# Design review: a minibinder against holo-[acyl-carrier-protein] synthase

The target is holo-[acyl-carrier-protein] synthase from Actinomycetes, the enzyme that attaches a phosphopantetheine arm to acyl carrier protein. The site comprises an arginine-rich helix, an adjoining loop and helix that present a proline and a phenylalanine, and a neighbouring stretch of strands.

Target sequence: MRGLGVDLVSLPEFAAQVREPGSAFLSGVLTPREARRVRARAGATSGAQPGSARFEEAVARHAGGLWAAKEAFIKAWSCALFGAPPLIGDTDVDWREIEVIHDEWNRPSLALHGHVAAACEESLGPSSSWRVLVSVSHDGSCAIAQVIIADAPA

Starting binder, a helical protein of 94 residues: NIEIAAKEEEIKELLAFIPLIVEWFKEKKKDKQSKEDVEEFLKNYAGFTEDEAKEILAKHSKDGKFSLEDILQMFKDVEAEMEAELEELKKKNQ

The predicted pose of the binder on its target:
């Protein structure tokens, strides 16, 4: 067991932030694969037309779960480094380097890229020696994510 | 394995847009859509980047507007590209 992180997202507050005029928040934190998934699921669950407020609200709700997972990962990594300085400053994290992926049974996992992946190997050791577990839940007006960084199986 | 599983799900999610494209055309009440409307759909409904949308449109360049069949073919061509990427991932894991 290397570290544990949790993040709770208020979906109404997140949606308000995402939908602010001039906001580039989602394009800055979601990969193209994540954006397409979020929009595909928003379309399927809302039945709303492109550009409608209902569609964009559904986009924000699905994106909120992904955001919670990325934040929970950062917290798990920080937990694992207790007593040592962070390798990447708060404002220097490229959130697209922490990619939430899914299998065909809709189970989430993380793919790490770029500077985040390199810093994780520097601080946690070879990527073959550890693994990331993630779970996301939506209920009411909240999304919650939990991330565990665990030792890889022998 | 994780990359393969993720790519397989990405392809499935792309294909999930097919009924949404059909619904979009019904709401527009037009047989064809302008290049600008298709670009907006690709970017803001389907979640393609600006560069990706422009590349898709360039590959399907034509004079005039786009039919439902044209747009379905765009998605079929994107699917084919993703299937090729999946095949490459499978070869790397052999």
């Amino acid at each position: 067991m290397r570290g544990l992180g949790v993040d709770l997202v208020s979906l109404p507050e997140f949606a308000a932030q995402v939908r602010e005029p001039g906001s580039a928040f989602l394009s800055g934190v979601l990969t193209p694969r994540e954006a397409r998934r979020v929009r595909a699921r928003a379309g399927a669950t809302s039945g709303a037309q492109p550009g409608s407020a209902r569609f964009e609200e559904a986009v924000a709700r699905h994106a909120g779960g992904l955001w919670a997972a990325k934040e929970a990962f950062i917290k798990a990594w920080s937990c694992a480094l207790f007593g040592a300085p962070p390798l990447i400053g708060d404002t220097d994290v490229d959130w697209r380097e922490i990619e939430v992926i899914h299998d065909e049974w809709n189970r989430p996992s993380l793919a790490l890229h770029g500077h985040v992946a390199a810093a994780c190997e520097e601080s946690l050791g070879p990527s073959s020696s550890w693994r990331v577990l993630v779970s996301v839940s939506h209920d009411g007006s909240c999304a919650i994510a939990q991330v565990i960084i665990a030792d890889a199986p022998a | 394995n994780i990359e393969i599983a993720a790519k397989e799900e990405e392809i499935k999610e792309l294909l999930a847009f097919i009924p949404l494209i059909v619904e979009w055309f019904k709401e527009k009440k037009k047989d064809k859509q302008s290049k600008e409307d298709v670009e907006e759909f690709l970017k803001n409904y389907a979640g393609f980047t600006e560069d990706e949308a422009k590349e898709i449109l360039a590959k399907h360049s034509k004079d005039g507007k786009f039919s439902l069949e044209d747009i379905l073919q765009m998605f079929k061509d994107v699917e084919a590209e993703m299937e090729a990427e999946l095949e490459e991932l499978k070869k790397k894991n052999q």

All structures and binding changes described here are a computational model's predictions, not experimental observations.

At the start, binder helix 1 runs from target Ile101, past Arg33, Arg36 and Arg37, to the loop around Pro50. Binder helix 2 meets target Arg39, Pro50 and Phe55, while the following loop and helix 3 reach Pro32 and Arg36. Each step applies its edits to the running best and is judged against it. All edits are in the binder.

## Helix 1 and the target's strands

Step 1 combines E9G, D37E and I71V and is predicted to strengthen binding. Binder Glu9 forms a salt bridge with target Arg37 and rests against His102 and Asp103, whereas Gly9 only grazes the strand region. Binder Lys12 now lies against target Glu104 and hydrogen-bonds to its backbone, while binder Phe17 leaves target Arg36.

Removing an acid near target Asp103 and Glu104 may be worth more than the lost bridge. Binder positions 37 and 71 make no lasting target contact, though their contribution cannot be excluded. All three edits are carried forward.

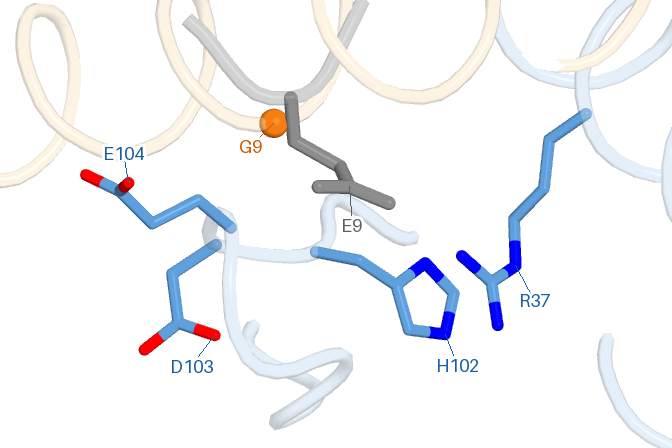
E9G beside target Arg37, His102, Asp103 and Glu104, with the old side chain in gray, the new one in orange and target residues in blue. Each close-up shows one of several predicted models, with close polar atoms joined by dashes; only those that persist from model to model count as bonds in the text.

Step 2 brings I2E, A5G, G9H and N44Q, which are predicted to weaken binding sharply. Binder position 2 trades packing against target Ile101 for a hydrogen bond to Ser109. Binder His9 hydrogen-bonds to target Arg37 and the Asp103 backbone, but binder Lys12 stops leaning on target Glu104. The other two edits leave their contacts unchanged. Lost hydrophobic packing and a helix loosened by Gly5 may outweigh the new polar contacts. The edits are dropped.

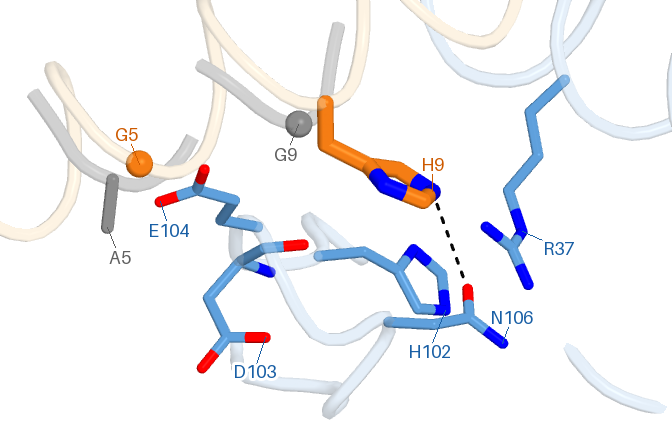
G9H and A5G with target Arg37, His102, Asp103, Glu104 and Asn106.

## Helix 2 beside target Arg39 and Pro50

In step 3, A6Y, N44S and Y45L are predicted to weaken binding greatly. The variant cannot be placed reliably on the target, so only the old contacts offer clues. Binder Ala6 sits against target Ile101, where tyrosine may be too bulky, and binder Tyr45 covers target Pro50 and Phe55, which leucine may reach less well. The step 1 design remains the running best.

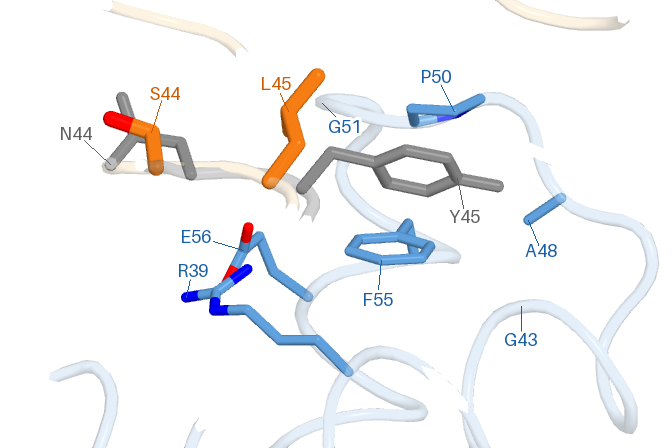
Y45L and N44S with the target surface around Arg39, Pro50 and Phe55.

Step 4, with E3M and N44W, is predicted to weaken binding. Binder position 3 stays at the fringe of target Arg33 and Ala111. Binder position 44 keeps its hydrogen bond to target Arg39, since that bond uses the backbone, but binder Phe41 comes away from target Pro50. The large indole may disturb how helix 2 sits while adding no contact of its own. Neither edit is kept.

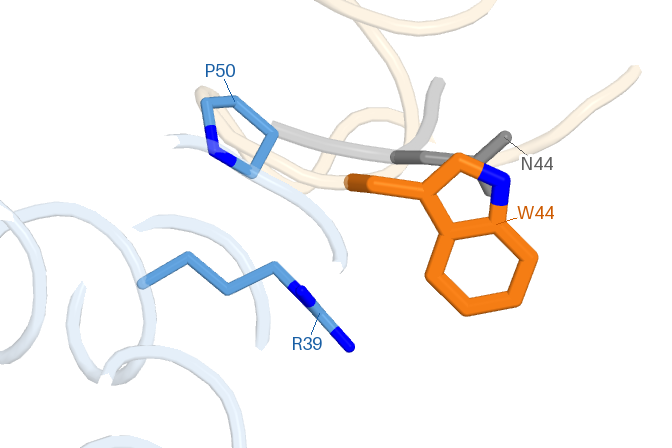
N44W with target Arg39 and Pro50.

Step 5 pairs Y45H with F48L, and binding is predicted to weaken substantially. Binder His45 holds target Pro50 but lacks the tyrosine's contact with Phe55, while binder Leu48 still meets target Arg36. On helix 1, Phe17 loses target Arg39 and Leu20 loses target Gly43. Shrinking two aromatic residues at once may leave this region underfilled, but the cost cannot be assigned to either alone. The pair is discarded.

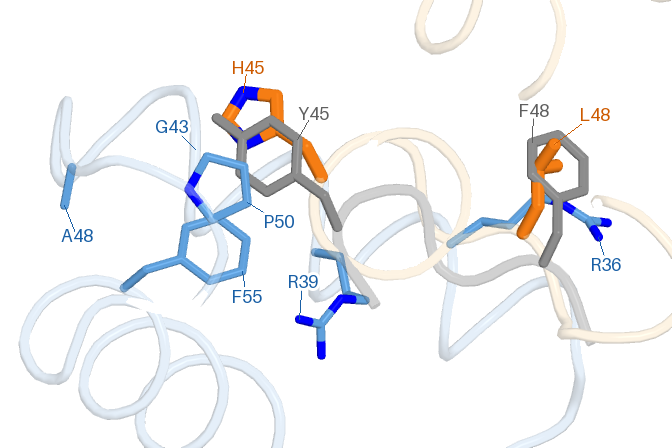
Y45H and F48L with target Arg36, Arg39, Gly43, Pro50 and Phe55.

## Target Arg36 and the Pro50 loop

The edits in step 6 are E8D, E10D, E27Q and E52K, and together they are predicted to weaken binding markedly. In the running best, binder Glu10 and Glu52 both form salt bridges with target Arg36. The shorter Asp10 reaches only target Arg33, and Lys52, with its charge reversed, has no stable partner. Binder Asp8 remains near the like charge of target Glu104, and binder Gln27 adds a hydrogen bond to target Gln49. Stripping Arg36 of its acidic partners is the likeliest cost. The running best stands.

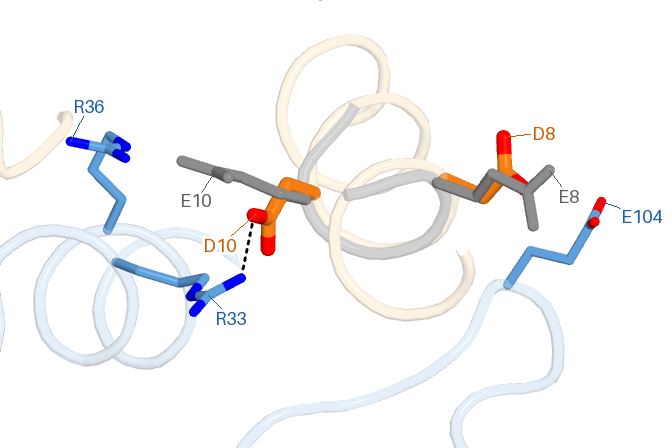
E10D and E8D with target Arg33, Arg36 and Glu104.

Step 7 introduces L20M and E23M, a pair predicted to strengthen binding. Binder Glu23 hardly reaches target Gln49, but Met23 lies along Gly47, Ala48, Gln49 and Pro50. Binder position 20 shifts from target Gly43 to Pro50 and Phe55. Nearby contacts rearrange: binder Trp24 leaves target Pro50, binder Tyr45 exchanges target Phe55 for Gly51, and binder Phe17 moves from target Arg39 to Arg36.

Methionine is long, flexible and nonpolar, which plausibly lets it follow a loop made largely of small residues and proline. Both edits join the running best.

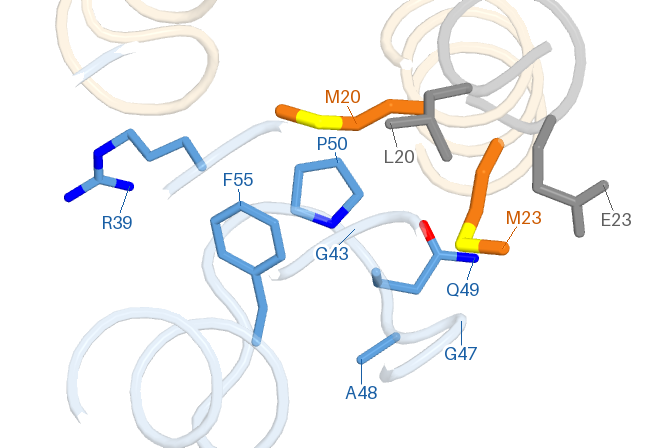
L20M and E23M with target Gly43, Gly47, Ala48, Gln49, Pro50 and Phe55.

With K7W and F17E, step 8 is predicted to weaken binding considerably. Binder Trp7, like the lysine it replaces, only brushes target Arg33. Binder Glu17 keeps target Ala40 but gives up the ring's packing against Arg36 and forms no salt bridge in return. Binder Glu13 gains a bridge to target Arg41, while binder Glu10 loses its bridge to target Arg33. Arginine offers a packing surface as well as a charge, and position 17 appears to use that surface. These edits are set aside.

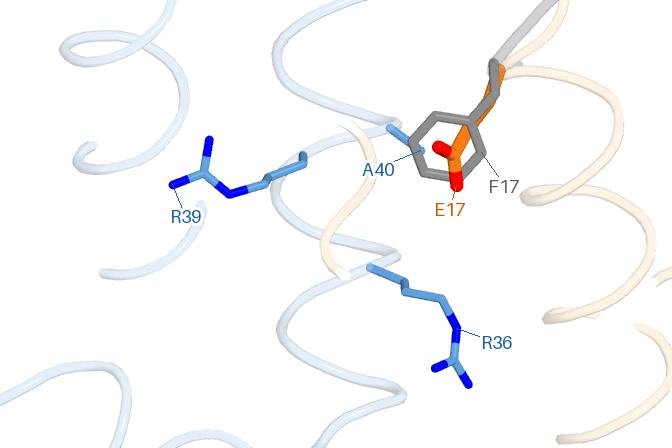
F17E with target Arg36, Arg39 and Ala40.

Step 9 makes I2L, M20L, E39K and K92E and is predicted to leave binding essentially unchanged. Binder Leu2 still meets target Ile101, and binder positions 39 and 92 have no persistent target contact. Binder Leu20 now touches target Pro50 and Phe55 just as methionine does. This suggests that E23M supplies much of the gain in step 7, although the accompanying edits prevent a clean comparison. The step 7 design stays as the running best.

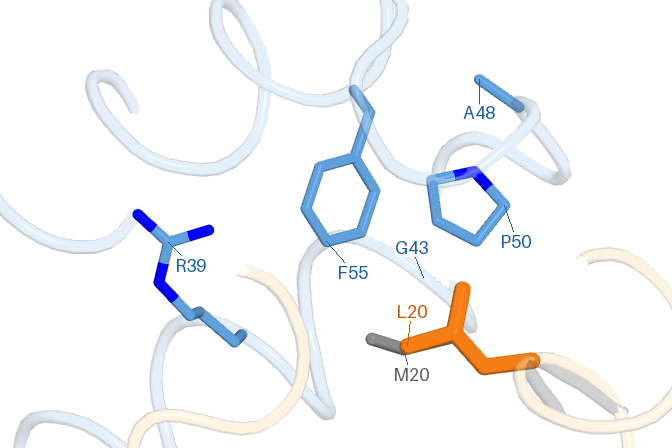
M20L with target Arg39, Gly43, Ala48, Pro50 and Phe55.

In step 10, A5N, M23Q and E52M are predicted to weaken binding. Binder Gln23 is about as long as methionine but polar, and it retains only Gln49 of the target loop. Binder Met52 cannot form the salt bridge with target Arg36, and binder position 5 remains peripheral. Either loss could explain the result, and none of the edits is retained.

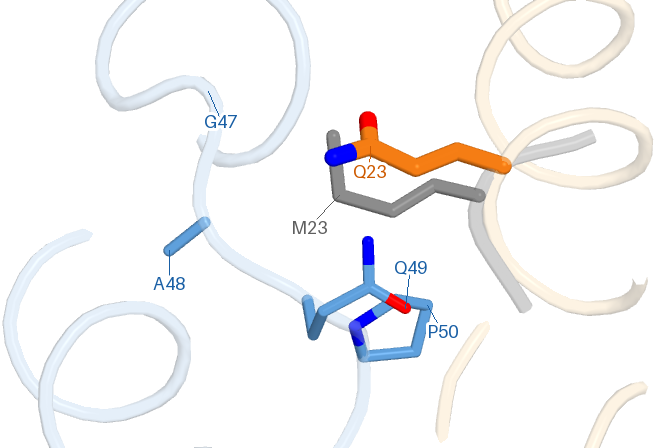
M23Q with target Gly47, Ala48, Gln49 and Pro50.

Step 11 applies A6S, M23I, E27K and F41Y, and binding is predicted to weaken steeply. The shorter, branched Ile23 has no lasting hold on the target loop, and binder Met20 loses target Pro50 and Phe55. Binder Ser6 adds a hydrogen bond to target Arg33, but binder Ile2 lifts off target Ile101. Binder Lys27 and Tyr41 preserve the earlier contacts. Helix 1 seems to loosen at both ends, and the variant is dropped.

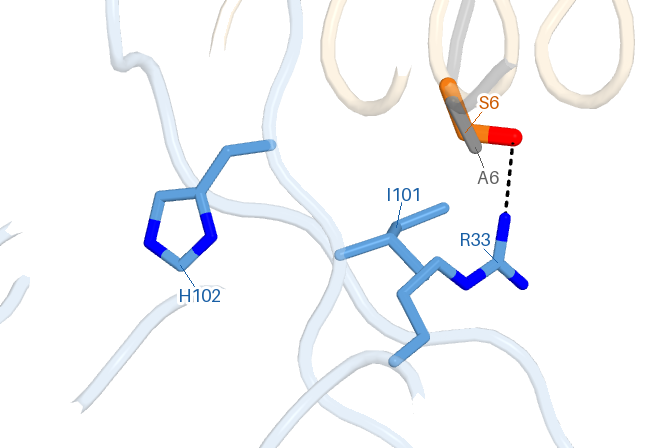
A6S with target Arg33, Ile101 and His102.

## Helix 1 along the arginine-rich helix

Step 12 groups E8D, E13F and F41H and is predicted to weaken binding by a wide margin. Binder Phe13 spreads over target Arg33, Arg36 and Arg37 but forfeits the glutamate's salt bridge to Arg37. Binder Asp8 presses against the like-charged target Glu104. At the loop, binder His41 scarcely reaches target Pro50, and both methionines on helix 1 lose contacts. Poorer charge pairing and looser loop packing probably both contribute. The running best is unchanged.

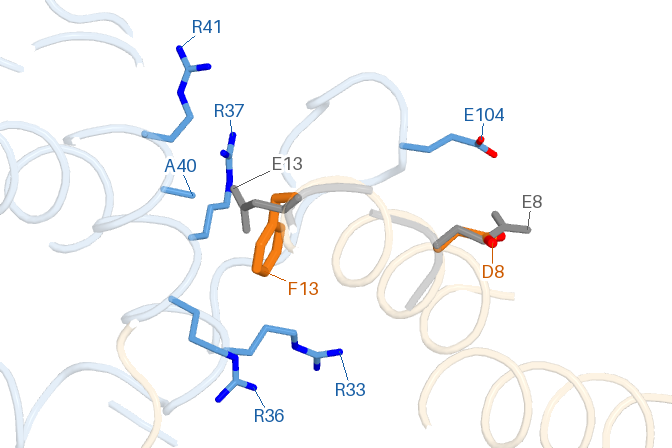
E13F and E8D with target Arg33, Arg36, Arg37 and Glu104.

E10I and N44S, in step 13, are predicted to weaken binding severely. Binder Ile10 still rests on target Arg33, but the salt bridges to Arg33 and Arg36 disappear, and binder Phe17 also leaves Arg36. Binder Ser44 keeps the backbone hydrogen bond. A new bridge from binder Glu3 to target Arg33 apparently cannot compensate, which points to Arg36 as in step 6. Neither edit goes forward.

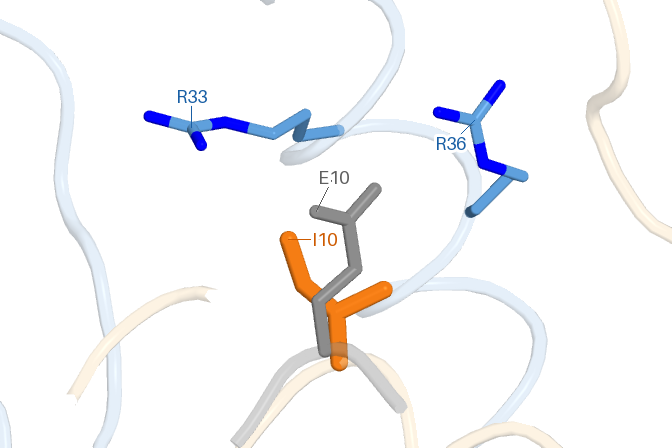
E10I with target Arg33 and Arg36.

Step 14 couples K7D with M20F and is predicted to weaken binding greatly. Binder Asp7 forms a salt bridge with target Arg33 as binder Glu10 loses its own, so the arginine merely changes partners. Binder Phe20 keeps target Pro50 and Phe55 and adds Gly43, while binder Glu13 slips off target Ala40. The rigid ring may shift the helix, but the contacts do not readily explain so large a drop. Both edits are discarded.

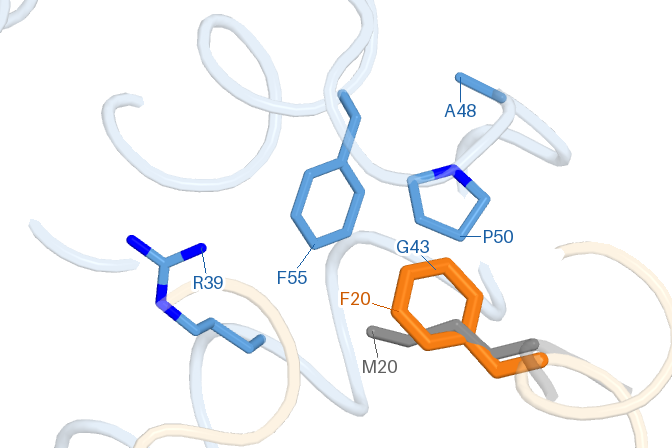
M20F with target Arg39, Gly43, Ala48, Pro50 and Phe55.

## The contacts at target Glu104 and Arg39

Step 15 consists of I2S, K12E, N44S and A46P, which are predicted to weaken binding sharply. No dependable bound arrangement emerges, so any explanation is tentative. Binder Ser2 offers little nonpolar surface to target Ile101, binder Glu12 would face the acidic target Glu104, and Pro46 could distort binder helix 2. The step 7 design continues as the running best.

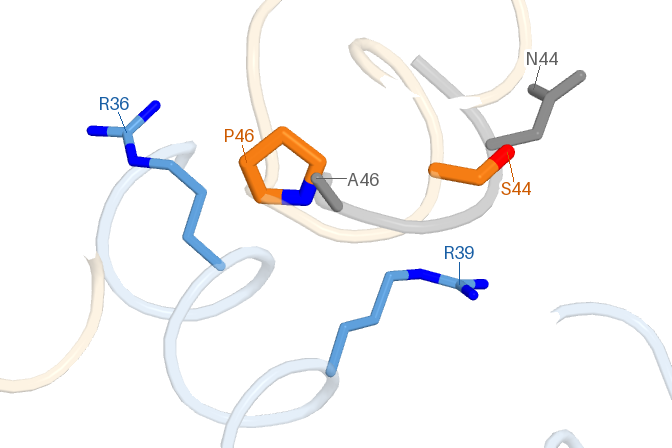
N44S and A46P with target Arg36 and Arg39, the variant being overlaid on the earlier design's pose.

In step 16, the set E8R, K12R, N44E and E52F is predicted to weaken binding. Binder Arg8 replaces a like-charge approach to target Glu104 with packing, and binder Arg12 and Glu44 preserve their predecessors' contacts. However, binder Phe52 loses the salt bridge to target Arg36, and binder Met23 loses target Pro50. Those losses may mask any benefit near Glu104. The set is not kept.

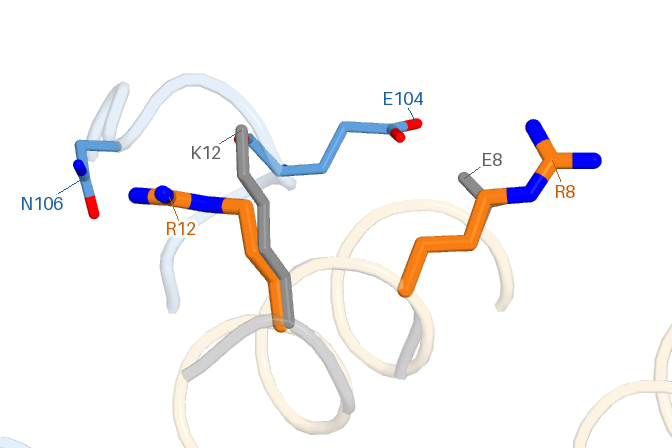
K12R and E8R with target Glu104 and Asn106.

## The surface from target Ala40 to Pro50

Step 17 combines A16L, E27A, Y45H and M82F and is predicted to strengthen binding. Binder Ala16 only skims target Ala40, whereas Leu16 settles against Ala40 and Ala44, and binder Glu13 gives up Ala40. Binder Ala27 largely withdraws from target Gln49, and binder His45 keeps target Pro50 but not Gly51. Binder position 82 stays marginal to target Arg36.

Leucine covering the two alanine methyl groups is the most plausible gain, though no variant isolates it. Y45H, also present in step 5, is at least tolerated here, where binder Phe48 is intact and Met20 covers target Phe55. All four edits are carried forward.

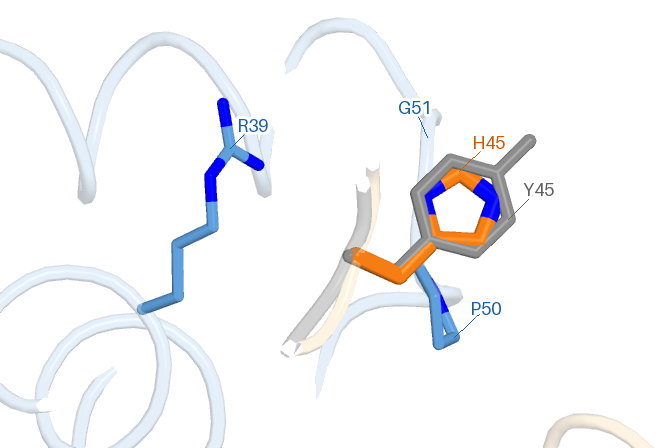
Y45H with target Arg39, Pro50 and Gly51.

## The whole interface

The step 17 design is the overall best and is predicted to bind far more strongly than the start, with a confidently modelled interface. It carries E9G, A16L, L20M, E23M, E27A, D37E, Y45H, I71V and M82F.

Final sequence: NIEIAAKEGEIKELLLFIPMIVMWFKAKKKDKQSKEEVEEFLKNHAGFTEDEAKEILAKHSKDGKFSLEDVLQMFKDVEAEFEAELEELKKKNQ

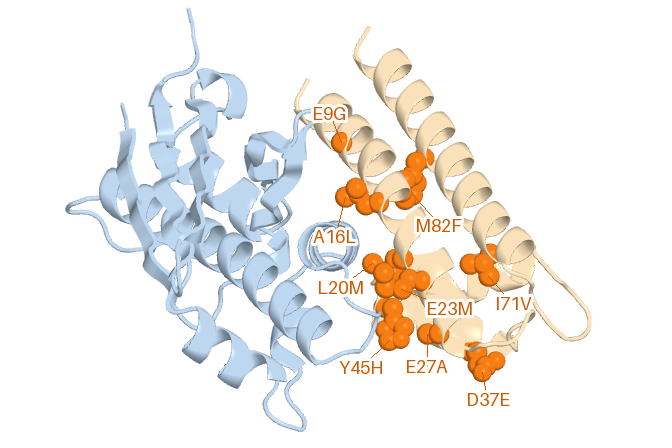
The final complex, with the target in pale blue, the binder in pale orange and side chains that differ from the start as orange spheres.

Every step changes several residues, so the preferences at single positions are inferences. Along the target's arginine-rich helix, the predictions favor glutamates at binder positions 10, 13 and 52, paired with target Arg33, Arg36 and Arg37. They also favor keeping binder Phe17 and Phe48 against Arg36.

Toward the loop, the predictions favor flexible nonpolar side chains: leucine at binder position 16 over target Ala40 and Ala44, methionine or leucine at 20 against Pro50 and Phe55, and methionine at 23 along the loop itself. At the strands, they favor isoleucine or leucine at binder position 2 and alanine at 6 against target Ile101, glycine at 9, and a basic residue at 12 beside target Glu104. Binder Asn44 is the cautious choice, since every variant replacing it is predicted to bind more weakly, even when its backbone hydrogen bond survives.

The predictions argue against removing the acids around target Arg36, putting a polar or shorter branched residue at binder position 23, and adding bulk at 6 or proline in helix 2. They also disfavor gaining a hydrogen bond or salt bridge at the expense of established packing or charge pairs.